The target is the chitin-binding R&R-type domain of larval cuticle protein 1 from Helicoverpa armigera. The site lies mostly on its β-strands and is rich in aromatic side chains.

Target sequence: EGSYQFGFETADGISRSETGDVKEALDEENKPHKVVVVRGSYSYTDKEGNPETVNYFADETGYHAEGSSIPKPA

Starting minibinder, 89 residues: SPVEINRRIGPIIKKYAEIIAEYLMKRDFENAARAAAENILETRRVFEVYDQPVIANLTIVRDGVIVDYRITPILRKDGSHEFTVERLN

Here is the predicted structure of the unmutated complex.
């Protein structure tokens, strides 16, 4: 199994942190299948000076994000 | 706008997570680190941030082996880019 993690912060107020977990699993047909689960966040300052932070998660169902300026999923 | 940024960043994050995963499972750690650098470059392009270097720390774990990299990507205003990938251990 495997994983990765990276992060950075810049003087201009942009930051990001991410982890990924990679596993080999068997699907319903007993075939090898990679499972990647990603979690992280990014932050930035918009052009009006407002800080924004977005927390995200990604898996086999897609990319999902939450933040005060991100509309909730329907 | 936050909505447009998220719409553009999401596919990039997912794409490169899969590429990084592919390389680290093959124990091709240098190319996994290069994929992480490209991930960072493409997301910085969404923010339109140029000529500002990033110093990112990447840790990879594969079957108990721990590999650390320092990645220094930079996106130039003329559209070119460069990065270095330096193994620390």
């Amino acid at each position: 199994e495997g994983s990765y993690q990276f992060g950075f912060e810049t003087a201009d107020g942009i930051s990001r942190s991410e982890t990924g977990d990679v596993k080999e699993a068997l699907d319903e047909e007993n075939k090898p299948h990679k499972v990647v689960v990603v979690r992280g966040s990014y932050s930035y300052t918009d052009k009006e000076g407002n800080p924004e932070t977005v927390n995200y998660f990604a898996d086999e169902t897609g990319y999902h994000a939450e933040g005060s300026s991100i509309p909730k999923p329907a | 706008s936050p909505v447009e940024i998220n719409r553009r960043i999401g596919p990039i994050i997912k794409k490169y997570a899969e590429i990084i995963a592919e390389y680290l499972m093959k124990r091709d750690f240098e190319n996994a680190a290069r994929a992480a650098a490209e991930n960072i470059l493409e997301t910085r392009r969404v923010f339109e941030v140029y000529d500002q270097p990033v110093i990112a720390n990447l840790t990879i774990v594969r079957d108990g082996v721990i590999v650390d990299y320092r990645i220094t990507p930079i996106l130039r205003k003329d559209g070119s880019h460069e990065f270095t990938v330096e193994r620390l251990n």

Binder helix 1 lies across target Y4, Y42, Y44, Y56 and Y63, and helix 2 meets target F6, F8 and R16. Binder strand 1 pairs with the target backbone at S3, Q5 and G7. All structures and binding effects described here come from computation rather than measurement. Each design is made from, and compared with, the baseline: the best design up to that point.

## Design 1

I13V + A17G + N57S is predicted to improve binding. In helix 1, I13 rests against target R16 and Y56, whereas the shorter valine keeps Y56 and exchanges R16 for V38 and Y63. Position 17 only grazes the target before and after, and position 57 in strand 1 keeps its backbone hydrogen bond to target G7. Smaller side chains may let the helix settle onto a hydrophobic patch, although no single substitution can be credited. All three enter the baseline.

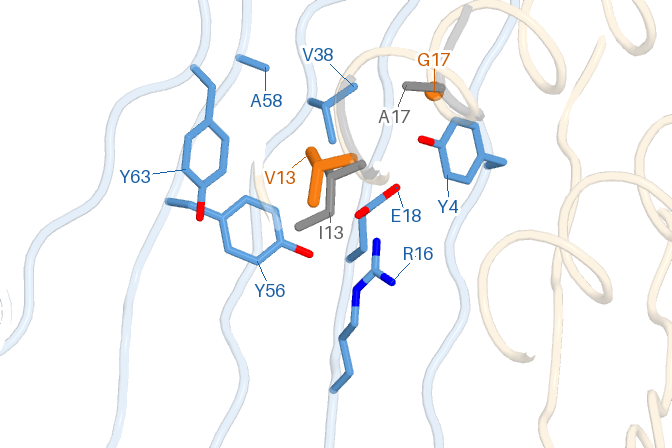
I13V and A17G near target Y4, R16, V38, Y56 and Y63, with old side chains in gray, new ones in orange and target residues in blue. Only one of the repeated predictions is pictured each time, with dashes for its possible hydrogen bonds; a bond that most other predictions lack is treated as absent in the text.

## Design 2

Judged against the baseline, the I5F + I60T + D63Y variant has a looser predicted hold on the target. In helix 1, F5 keeps target Y44 but loses Y42. Binder T60 gains a hydrogen bond to the backbone of target S3, but its neighbor V61 loses one, and Y63 in the binder's loop gives up the aspartate's bonds to target E1. Fraying at this end of the strand pairing may contribute. The baseline is unchanged.

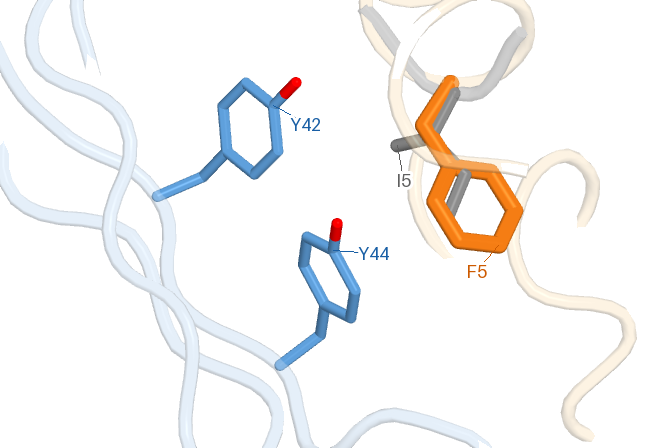
I5F beside target Y42 and Y44.

## Design 3

The modelled interface after I40L is plausibly as stable as before. In helix 2, isoleucine touches target F6 and F8, while leucine reaches only F8. Binder A36 and T43 pick up contacts with F6 and F8, respectively, which may compensate by keeping both rings covered. The baseline retains I40.

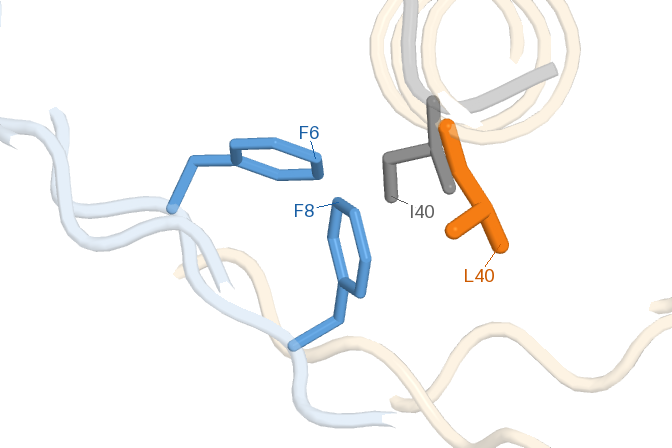
I40L beside target F6 and F8.

## Design 4

With R62Y in place, predicted binding stays level. The arginine in strand 1 only brushes target E1 and G2, and the tyrosine lies against both. However, binder D63 loses its backbone pairing with target E1, and binder L24 loses contact with target G2. The gains and losses appear to cancel, and the substitution is not kept.

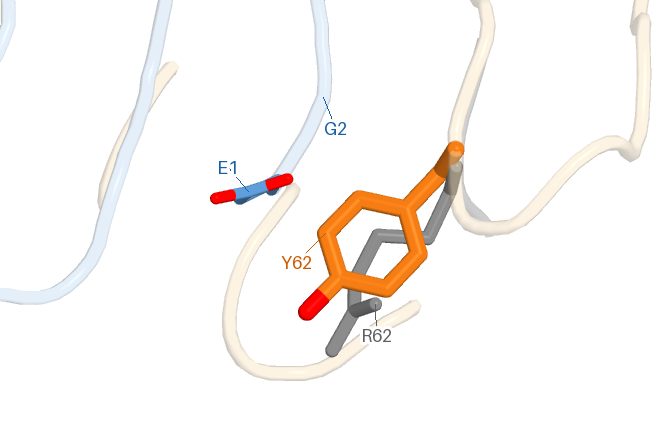
R62Y beside target E1 and G2.

## Design 5

For I5M + I20F + I40Y, computed binding goes down sharply. Binder F20 in helix 1 adds target V22 to its contact with Y4, but binder M5 loses target Y42 and binder Y40 loses target F6. Helix 1 also sheds contacts with target G62 and, through binder V13, with Y63. The larger rings may keep the helices from seating closely, though the individual effects are unresolved. The design is set aside.

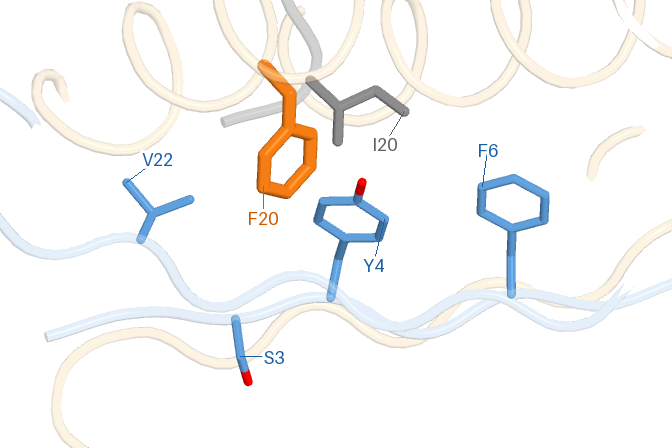
I20F among target S3, Y4, F6 and V22.

## Design 6

The L24I + A36T variant is expected to bind the target slightly better. In helix 1, I24 keeps target Y4 but gives up the leucine's contacts with G2 and S3. In helix 2, A36 has no consistent partner, whereas threonine reaches target F6. Added cover for that ring may explain the small gain, but neither substitution is tested alone. Both are carried forward.

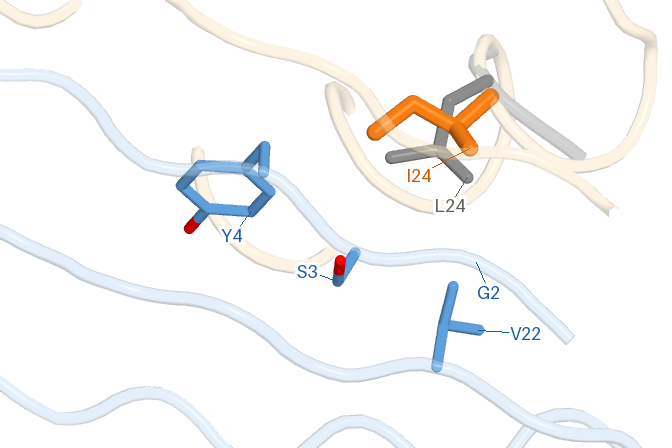
L24I near target G2, S3, Y4 and V22.

## Design 7

R44L improves predicted binding. The arginine in helix 2 touches target T10 and forms a salt bridge with D12, while leucine lies against target F8 instead. Nearby, binder T43 gains target F8, binder V49 meets target T10, and binder Q52 hydrogen-bonds to the backbone of target A11. Salt bridges exposed to water often contribute little, so this local repacking is plausibly worth more than the charge pair. L44 joins the baseline.

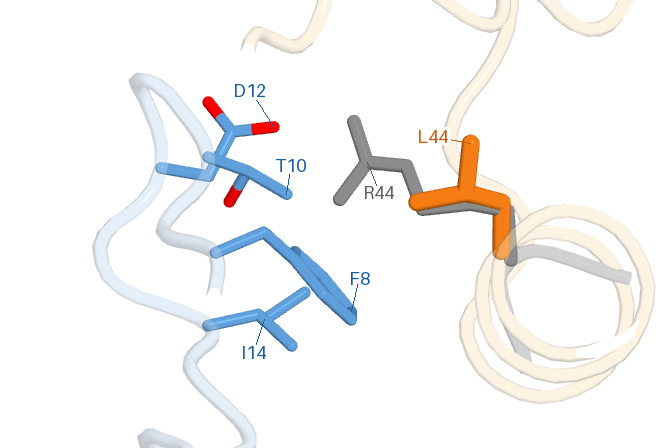
R44L near target F8, T10, D12 and I14.

## Design 8

Relative to the baseline, the modelled hold of E22D + N39E + Q52W is neither firmer nor looser. Binder D22 in helix 1 forms a salt bridge with target K34. Binder E39 in helix 2 turns a hydrogen bond with target R16 into a salt bridge, but sits near the like charge of target E18. In the binder's loop, W52 leans on target A11 and loses the glutamine's hydrogen bonds to A11 and D12. Repulsion and lost bonds may offset the new charge pairs, and none of the substitutions is kept.

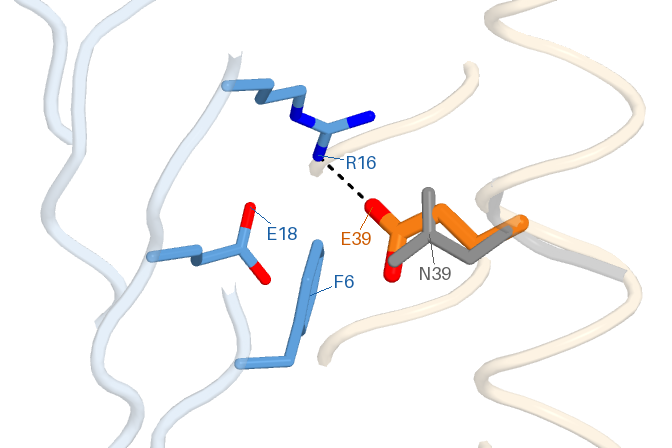
N39E near target F6, R16 and E18.

## Design 9

After N6A + M25E, the predicted interface is plausibly less stable. In helix 1, N6 hydrogen-bonds to target Y63 and rests against Y63 and I70, which alanine scarcely reaches. At the other end of the helix, E25 keeps target V22 and forms a salt bridge with K34, but lies close to the negative target E1. Binder R62 and D63 also lose hydrogen bonds to the E1 backbone. Either substitution could be responsible, and the baseline stands.

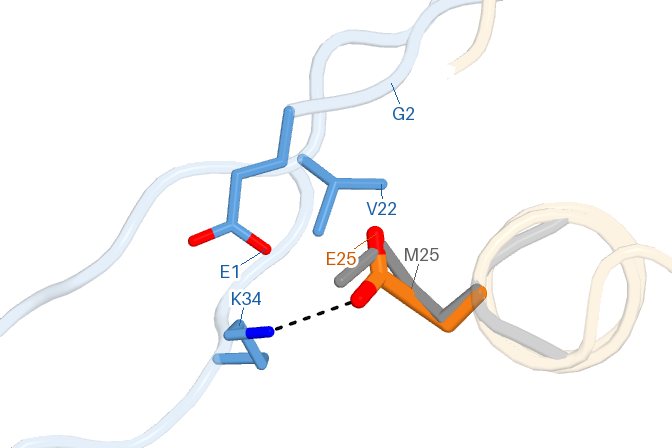
M25E near target E1, G2, V22 and K34.

## Design 10

With V3E + V13I + N39H in place, computed binding falls. Binder position 3 still touches target P71, and binder H39 preserves the hydrogen bond to target R16. Restoring isoleucine at binder position 13 trades target V38 for R16, and binder L44 and V49 lose target F8 and T10. As in design 1, valine may be the better fit, but the accompanying substitutions prevent a firm assignment. None is adopted.

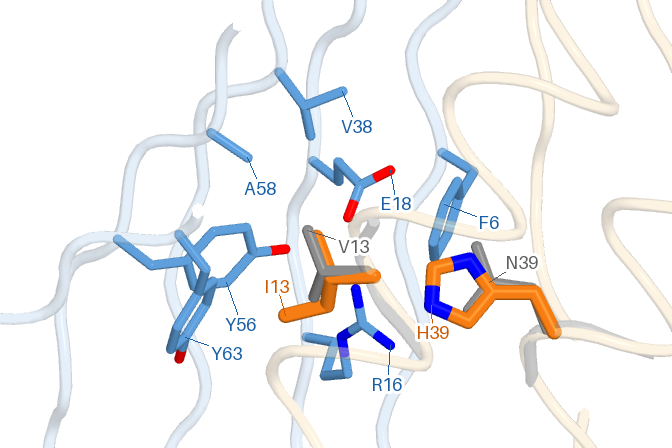
V13I and N39H among target F6, R16, V38, Y56 and Y63.

## Design 11

For I5M + K14N + V61Y, predicted binding goes down. The substituted positions offer little explanation: binder M5 still contacts target Y42 and Y44, position 14 remains peripheral, and binder Y61 keeps the backbone bond to target S3. Elsewhere, binder V3 and N6 lose target P71 and I70, while N6 gains hydrogen bonds to target Y42. This suggests a shift at the start of helix 1. The baseline is retained.

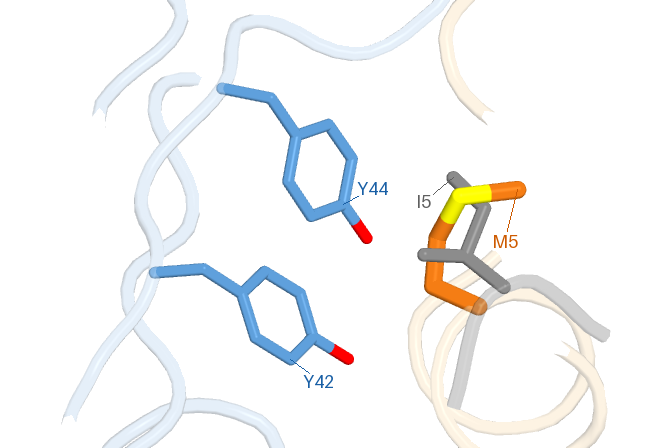
I5M beside target Y42 and Y44.

## Design 12

The A21W + A56W + L58N variant is expected to bind the target far worse. In helix 1, W21 meets the same target residues as alanine, V22 and V36, with much more bulk. In strand 1, W56 spreads over target G7, F8 and E9, where alanine makes little contact, and binder L44 and V54 lose F8. Binder N58 exchanges packing against target F6 for a hydrogen bond to the Q5 backbone. Crowding and a polar group in place of a hydrophobic one are both plausible causes. The design is discarded.

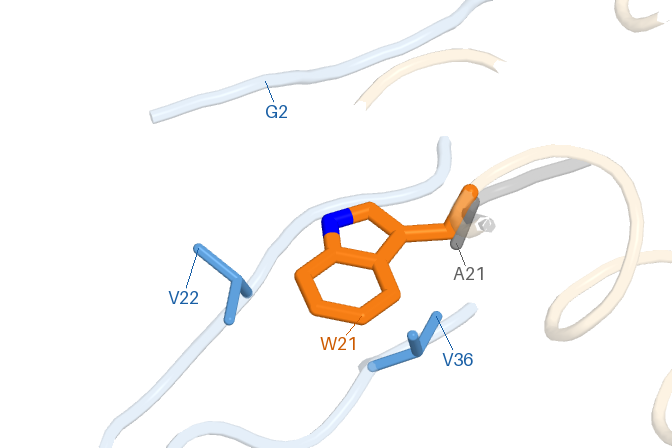
A21W near target G2, V22 and V36.

## Design 13

I55V has no appreciable effect on predicted binding. This binder loop position only skims target G7 and F8 with either side chain, so removing a methyl group probably costs little. The baseline keeps I55.

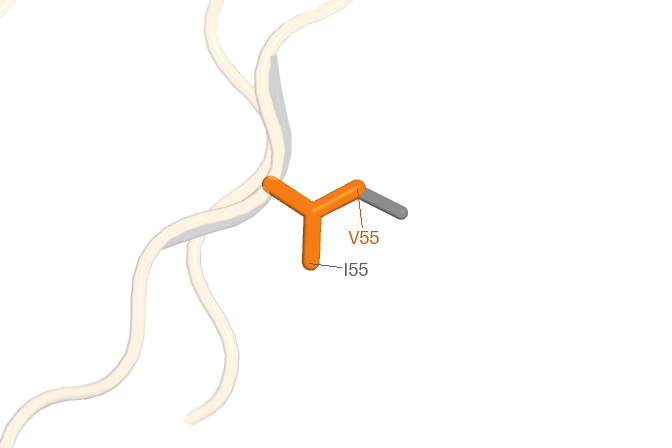
I55V, with no target residue close enough to be drawn.

## Design 14

Compared with the baseline, N6A + I40A + S57T has a looser computed hold on the target. Binder A6 again lacks the hydrogen bond to target Y63, and binder A40 keeps target F8 but no longer reaches F6. Binder T57 preserves the backbone pairing with target G7. Both designs containing N6A fare worse, which suggests a role for the asparagine, although thinner packing at position 40 may also matter. The substitutions are dropped.

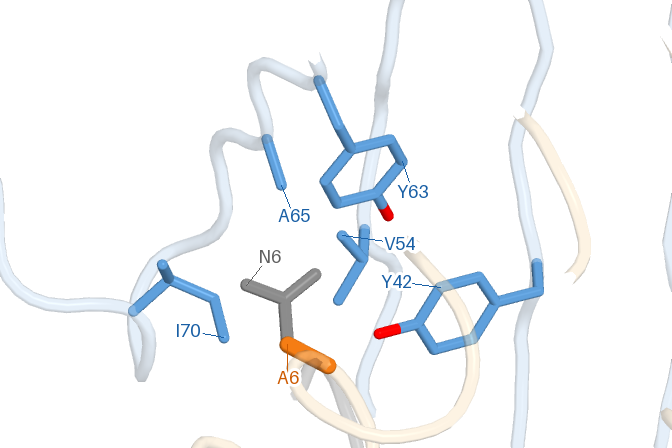
N6A near target Y42, Y63 and I70.

## Design 15

The modelled interface after M25F + S57M is plausibly as stable as before. Binder F25 keeps target K34 and exchanges V22 for E24. Binder M57 still pairs with target G7 through its backbone, which may explain why this position accepts varied side chains. Binder E22 gains a salt bridge with target K34, while binder L44 loses target F8 at no evident net cost. The baseline is unchanged.

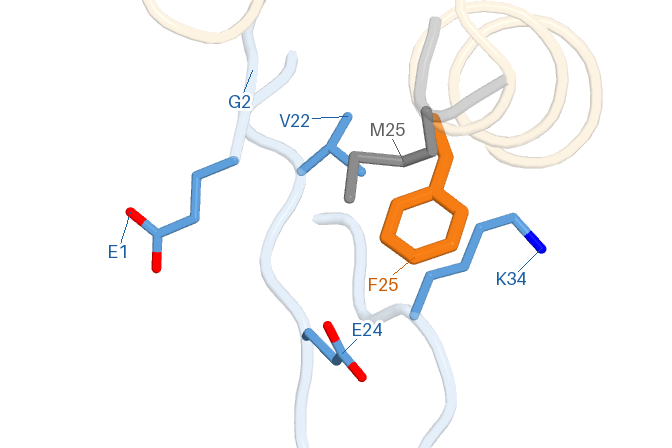
M25F near target V22, E24 and K34.

## What the target wants from a binder

The best design overall is design 7, which carries I13V + A17G + L24I + A36T + R44L + N57S. It is predicted to bind far better than the start, and its interface is modelled with confidence.

Final sequence: SPVEINRRIGPIVKKYGEIIAEYIMKRDFENAARATAENILETLRVFEVYDQPVIASLTIVRDGVIVDYRITPILRKDGSHEFTVERLN

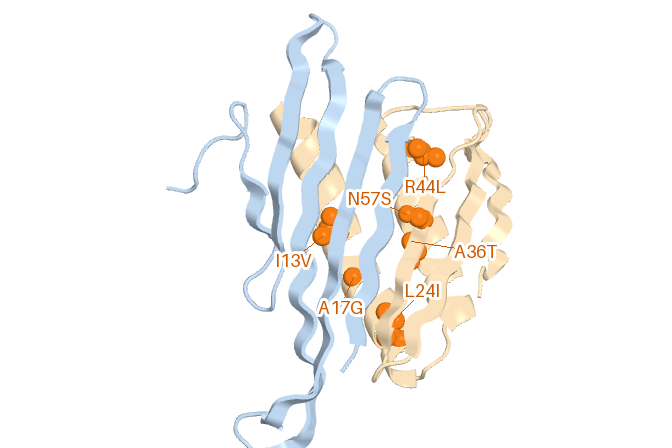
The final complex, with the target in pale blue, the binder in pale orange and side chains that differ from the start as orange spheres.

The predictions favor compact, mostly hydrophobic side chains over the target's aromatic surface. In binder helix 1, these are I5 and I9 against target Y42, V13 against target V38, Y56 and Y63, I20 and I24 against target Y4, and A21 against target V22 and V36. Binder N6 adds a hydrogen bond to target Y63.

Binder T36, I40, T43, L44 and L58 share the covering of target F6 and F8, while binder F47 meets target I14, Y42 and Y44. Polar groups at binder positions 39 and 43 engage target R16. Leucine over arginine at position 44 is the only gain isolated to one substitution. Binder positions 57, 59, 61 and 63 pair with the target through the backbone, and position 57 appears tolerant of different side chains.

The predictions disfavor combinations that put large aromatics at binder positions 20, 21, 40 or 56, make position 58 polar, shorten N6, or break the bonds from D63 to target E1. Designs that add salt bridges to target K34 or R16 show no net predicted benefit.